A phenylalanine in a loop of the target, a DUF35 domain-containing protein from a Candidatus Bathyarchaeota archaeon, lay where the starting nanobody's framework and all three CDRs converged.

Target sequence: MSEYLVSKFWEGVNNEELNGCECTSCGKLMLPARIICPSCGSRDLTDKGYKGTGTVKTKTKIHVPLPRFQSISPHGVGIIDLDEGVSISGLLLDDPEIGDRVKAVYLEDGEKKLLAFKPT

Starting nanobody (VHH): QVQLQESGGGLVQAGGSLRLSCAASGNKYFILAEGWYRQAPGKEREFVASINFRGSTDYADSVKGRFTISRDNAKNTVYLQMNSLKPEDTAVYYCAVVEVFVGFGFSESDYWGQGTQVTVSS

Predicted starting complex, target first:
Amino acid sequence: MSEYLVSKFWEGVNNEELNGCECTSCGKLMLPARIICPSCGSRDLTDKGYKGTGTVKTKTKIHVPLPRFQSISPHGVGIIDLDEGVSISGLLLDDPEIGDRVKAVYLEDGEKKLLAFKPT
Amino acid sequence: QVQLQESGGGLVQAGGSLRLSCAASGNKYFILAEGWYRQAPGKEREFVASINFRGSTDYADSVKGRFTISRDNAKNTVYLQMNSLKPEDTAVYYCAVVEVFVGFGFSESDYWGQGTQVTVSS
Repeated sequence: MSEYLVSKFWEGVNNEELNGCECTSCGKLMLPARIICPSCGSRDLTDKGYKGTGTVKTKTKIHVPLPRFQSISPHGVGIIDLDEGVSISGLLLDDPEIGDRVKAVYLEDGEKKLLAFKPT
Repeated sequence: QVQLQESGGGLVQAGGSLRLSCAASGNKYFILAEGWYRQAPGKEREFVASINFRGSTDYADSVKGRFTISRDNAKNTVYLQMNSLKPEDTAVYYCAVVEVFVGFGFSESDYWGQGTQVTVSS
């Protein structure tokens, strides 16, 4: 993933938005946004904001390589199938199970936010 | 790239106190947690204390009750208050942070400071 696309995603998250795009040629939805549709090669892409509601598809414990950070990092990470039909990863709050309904929340630390999901 | 600058080390008599500071800059993403580690000559680096973005803390047993980690979000700075210092606390103290990214994958990067010497004389 290019550094530009990574930065655009974080800009959206810092504004509490999940911003991607839709291909106007073939209808493919993308999150995060891309500059070329991976399905048809079109560059005719339009902005698409996502609600952030969905279902937990996977979950795993965060592995932090620094010693003893695991003791203060109770959160997992998972892939969420958003209701619109795209998937995204985020921090999991309150230990949801696979199949649980979740919604996006945005954790703050100063100027930066982190995409997380909590049970509905 | 995250850059870490430690300060506050020095020479102190046993029973004394020092306050270490770690100022972070240049992070692009979220800082999940910050911590202090130390390494005495001929020994492995060991965990001292950590604090996460929500203020939850952890301490090595050897420093519990004597050391306090805290964070000033406005200054993007983490502190280690070291009280009741002992000669066995003598070490180079390193600040470390974990920067994380989520969304289309999960990744984390660890960053370390250059270290600051703490020497506790008997």

That residue was F69, with numbering sequential along each chain. The binder's CDR3 also reached the target strand carrying S89 and the helical residues V6 and F9. All structures and outcomes here were computed rather than measured, so every effect on binding is a prediction. Each design was built from and compared with the incumbent, the best sequence up to that point.

## Design 1: E34D+S56R

E34D+S56R was computed to be strongly unfavorable. Binder E34 had only grazed target F69, and binder S56 had only grazed target I72. The variant could not be placed reliably on the target, and such marginal contacts did not explain why.

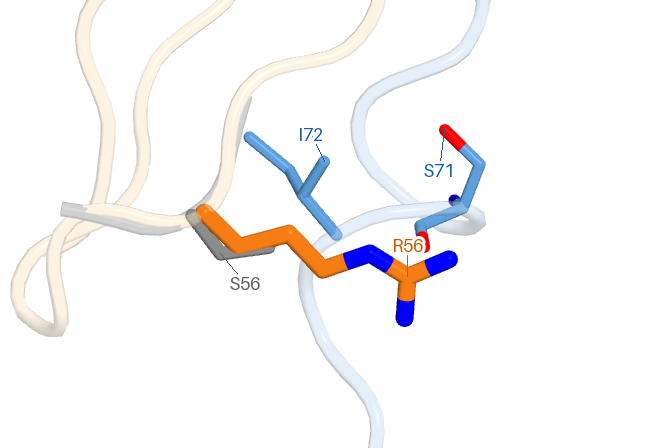
S56R overlaid on the incumbent's pose near target S71 and I72, with the old side chain gray, the new one orange and target residues blue. In every panel, a dashed line is a polar contact in that particular model; some don't hold up in repeat predictions, and the text doesn't count them.

## Design 2: F53T+G105Y

The computed effect of F53T+G105Y was highly unfavorable. In CDR2, F53 had rested against target H75 and L107, while the backbone of CDR3 G105 hydrogen-bonded to target S89. No dependable pose emerged, but threonine may have covered too little surface, or tyrosine may have crowded the strand.

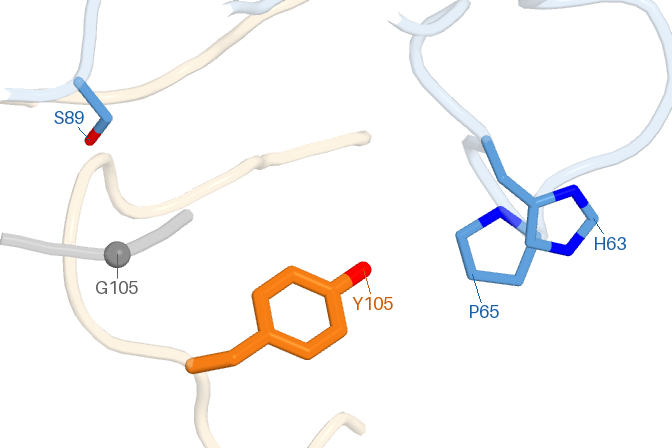
G105Y laid onto the incumbent's pose beside target H63, P65 and S89.

## Design 3: F101M+G103Y

F101M+G103Y was computed to be unfavorable, and its placement was uncertain. Binder F101 had covered target V6 and F9, and binder G103 had bonded backbone to backbone with target S89. Glycine allows close approach and unusual backbone angles, which tyrosine might have prevented.

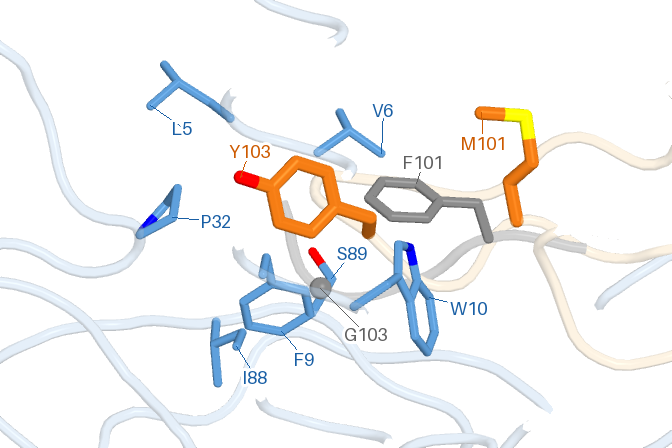
G103Y and F101M with target V6, F9, W10 and S89.

## Design 4: F30I+T57Y

For F30I+T57Y, the prediction was strongly unfavorable, with no trustworthy pose. CDR1 F30 had spread across target L107, E108, D109, K113 and L114, whereas binder T57 merely brushed target I72. Losing the broad ring was a plausible cause, although the added tyrosine could also have contributed.

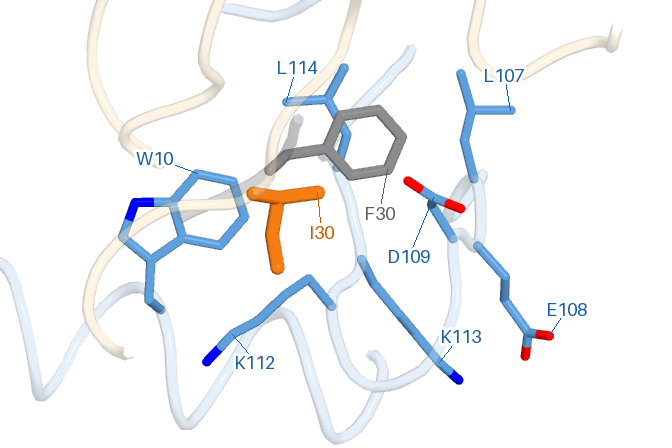
F30I overlaid on the incumbent's pose among target L107, E108, D109, K113 and L114.

## Design 5: S50I+D58E

S50I+D58E came out as highly unfavorable in the computation. Binder S50 had touched target F69, and binder D58 had formed a salt bridge with target R68 and a hydrogen bond with S71. The new contacts were unresolved. Glutamate kept the charge, so its extra length or isoleucine's bulk may have spoiled a close fit.

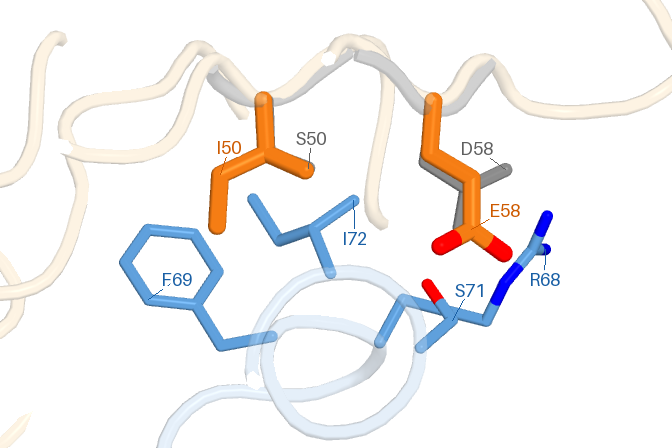
D58E and S50I on the incumbent's pose, facing target R68, F69 and S71.

## Design 6: F30S+F104W

F30S+F104W was computed to be very unfavorable and gave no reliable complex. Serine removed the binder ring that had lain along target L107 and L114, while tryptophan enlarged the CDR3 side chain against target M1, V6, F9 and P32. Either lost packing or crowding could have been responsible.

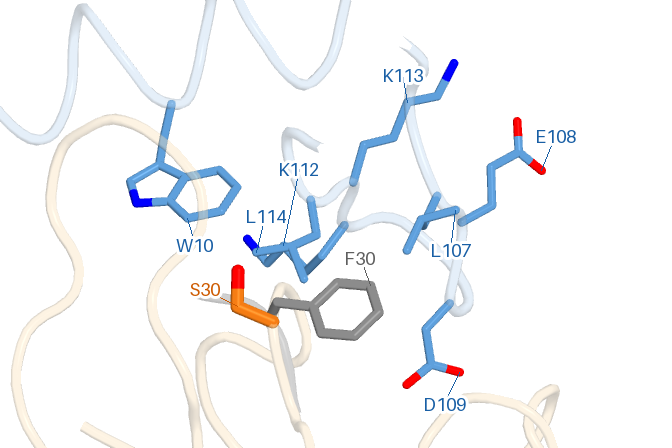
F30S superimposed on the incumbent's pose near target L107, D109 and L114.

## Design 7: A33S+Y59W

A33S+Y59W was computed to be roughly neutral and was not kept. Binder S33 still met target F69, and binder W59 preserved the hydrogen bond to target R68, presumably because it came from the binder's backbone. Binder L32 gained contact with target I72, but binder N52 and D58 lost hydrogen bonds to target I72 and S71, and binder V98 left target V64.

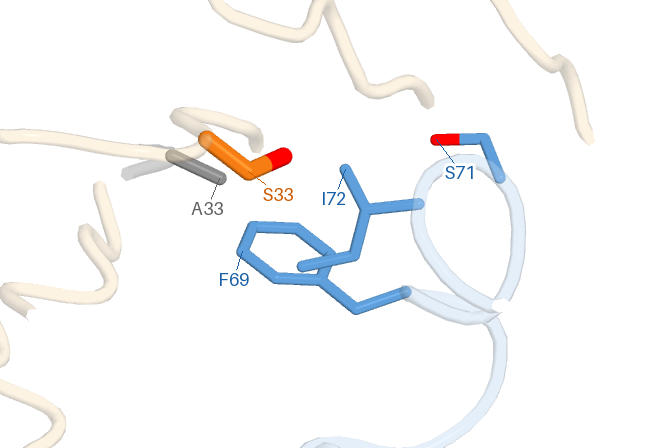
A33S beside target F69, S71 and I72.

## Design 8: F53L+S56D

The prediction for F53L+S56D was strongly unfavorable, without a credible pose. Leucine remained hydrophobic but lacked the flat ring that had met target H75 and L107. That shape may have mattered, as may the new negative charge near target I72.

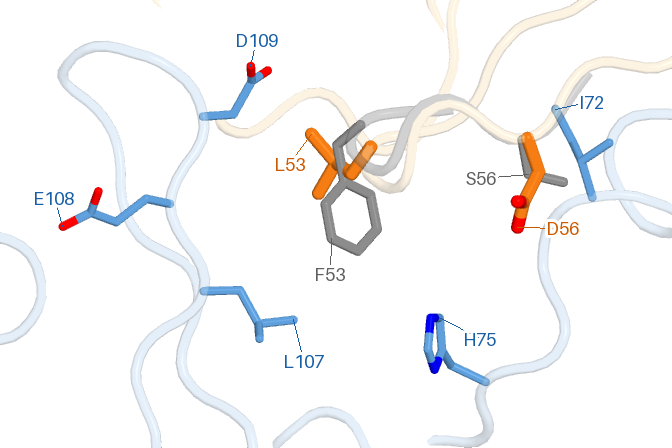
F53L and S56D overlaid on the incumbent's pose with target I72, H75 and L107.

## Design 9: G103Y+F106H

G103Y+F106H was computed to be highly unfavorable, leaving the binding geometry undetermined. The glycine bonded to target S89 was again replaced, and polar histidine took over from the ring against target I62 and V77. A poor match to those hydrophobic residues may have added to crowding at the strand.

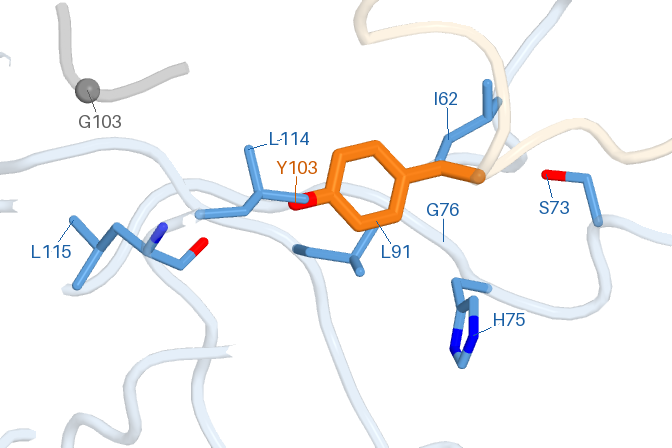
G103Y laid onto the incumbent's pose, with target I62, H75, L91 and L114.

## Design 10: Y59D+F104M

Y59D+F104M gave an unfavorable computed result and no settled pose. Binder Y59 had bonded to target R68 through its backbone, which aspartate could in principle also do, and methionine remained a hydrophobic partner for target F9 and P32. The earlier contacts offered no clear explanation.

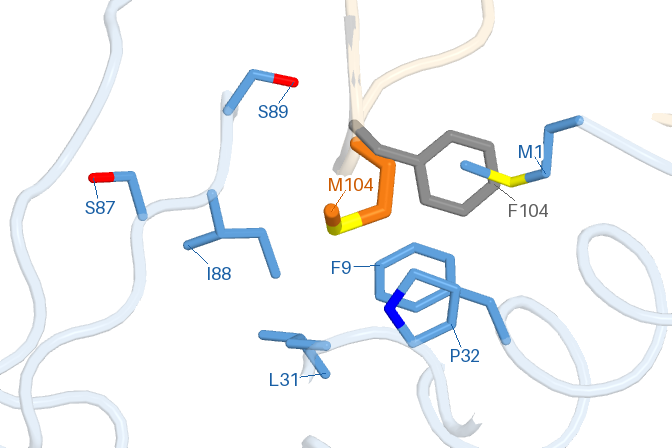
F104M near target M1, F9, L31 and P32.

## Design 11: F101E+G105E

F101E+G105E was computed to be unfavorable. It put negative charges where CDR3 had covered target V6 and F9 and approached target S89. Burying carboxylates is costly, which was a possible reason, though the variant's own contacts could not be established.

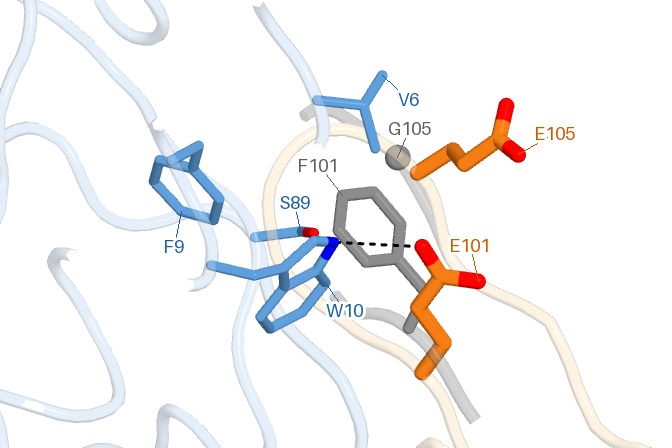
F101E and G105E with target V6, F9, W10 and S89.

## Design 12: F104V+D110N

The computed effect of F104V+D110N was about neutral, so the incumbent stayed. Binder V104 retained target F9 and P32 but no longer reached M1 or V6. Binder N110 kept target L66 and gave up P65, and binder Y29 lost target V6. An aromatic ring at binder position 104 thus appeared dispensable.

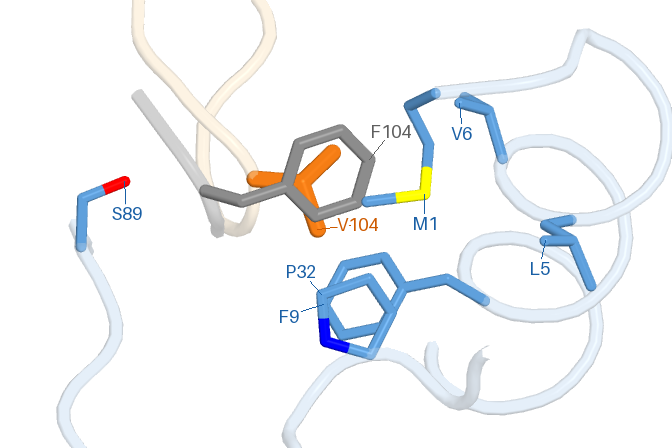
F104V among target M1, V6, F9 and P32.

## Design 13: F53K+G105L

F53K+G105L was computed to be strongly unfavorable and could not be positioned with confidence. Lysine replaced the ring against target H75 and L107, and leucine added bulk beside target S89. Replacements at these binder positions had consistently fared poorly, but always in pairs, so their separate costs remained unknown.

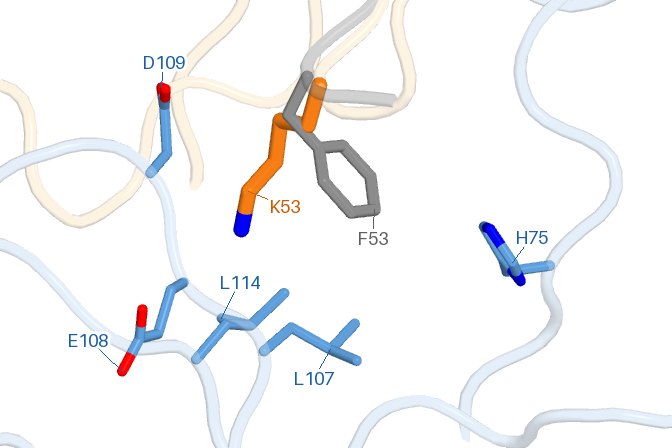
F53K overlaid on the incumbent's pose near target H75, L107 and D109.

## Design 14: F104I+E108M

F104I+E108M was computed to be strongly favorable and displaced the starting nanobody as the incumbent. Binder I104 kept the phenylalanine's contacts with target M1, V6, F9 and P32. Where binder E108 had met only target P65, methionine also reached I62 and V64, suggesting that an uncharged, flexible chain suited this hydrophobic patch. Neither replacement was tested alone.

Elsewhere, binder K28 gained a backbone hydrogen bond to target W10, and binder V98 and W112 picked up target P65 and P67, respectively. Binder Y29 lost target V6, and binder Y37 and V98 lost target F69.

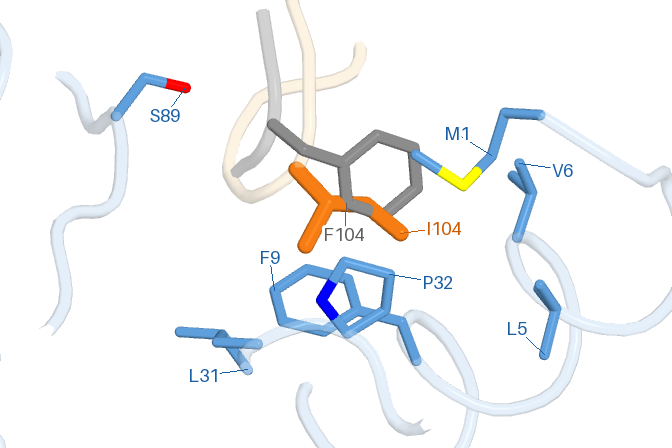
F104I with target M1, V6, F9 and P32.

## Design 15: L32Y+D110P

L32Y+D110P had a favorable computed effect, and both replacements were carried forward. Binder L32 had scarcely reached target V64 and L114, whereas tyrosine lay against target S73 and hydrogen-bonded to it and H75. Binder P110 added target L66 to the existing P65 contact. The new polar bonds, proline's nonpolar ring, or both may have helped.

Binder Y37, F47 and V98 also gained contact with target F69. In exchange, binder F30 left target L107, and the backbones of binder K28 and I31 lost hydrogen bonds to target W10 and D109.

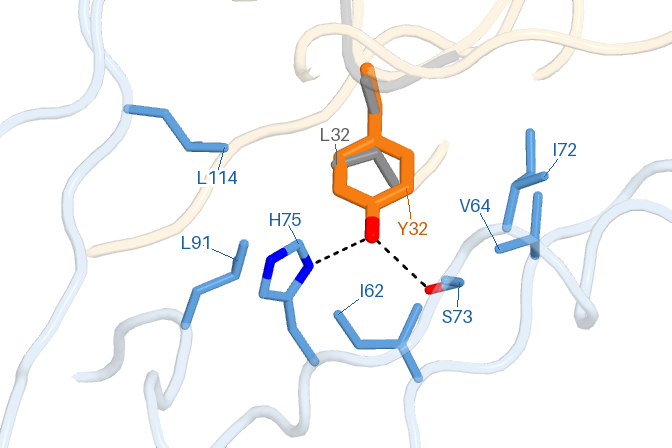
L32Y among target V64, S73, H75 and L114.

## Design 16: K28Y+M108Y

K28Y+M108Y was computed to be essentially neutral and was not adopted. Binder position 28 traded a salt bridge with target E3 for packing and a backbone hydrogen bond with target K112. Binder Y108 held target I62 and V64 but not P65. Binder F53 gained target D109, while binder Y37, F47 and S50 lost target F69, so gains and losses may have cancelled.

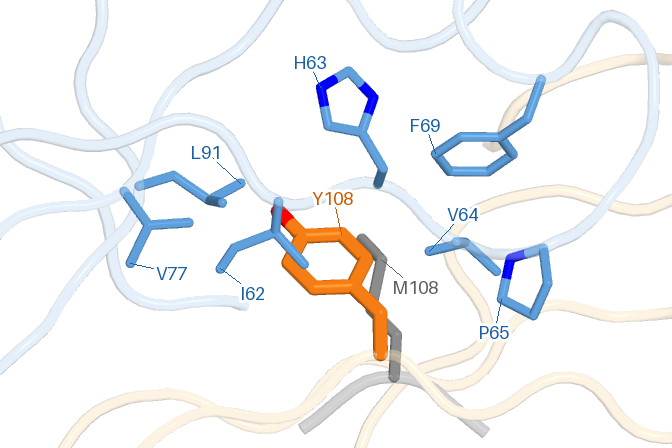
M108Y beside target I62, V64 and P65.

## The final design and the target's preferences

The best overall was design 15, carrying L32Y+F104I+E108M+D110P. It was computed to be far more favorable than the start, with moderate confidence in its modelled interface.

Final sequence: QVQLQESGGGLVQAGGSLRLSCAASGNKYFIYAEGWYRQAPGKEREFVASINFRGSTDYADSVKGRFTISRDNAKNTVYLQMNSLKPEDTAVYYCAVVEVFVGIGFSMSPYWGQGTQVTVSS

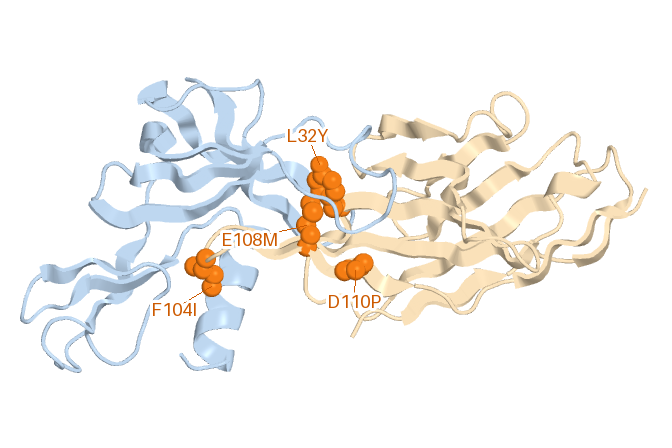
The whole final complex, with the target pale blue, the binder pale orange and side chains differing from the start as orange spheres.

The predictions favored a binder that met the target's I62 to L66 stretch with hydrophobic side chains: V98, F106, M108 and P110. Against target V6, F9 and P32, they favored a hydrophobic residue at binder position 104, where isoleucine sufficed. Near target S73 and H75, they favored a hydrogen-bonding tyrosine at binder position 32. Binder A33, Y37, F47, S50 and V98 surrounded target F69, with binder D58 pairing with target R68.

They also favored keeping the binder's phenylalanines at 30, 53 and 101 and its glycines at 103 and 105, whose backbones engaged target S89. Since all replacements came in pairs, these preferences were inferences. The changes they argued against were removing those rings, adding side chains at those glycines, enlarging binder S50 and D58 together, and putting charge against the target's hydrophobic patches.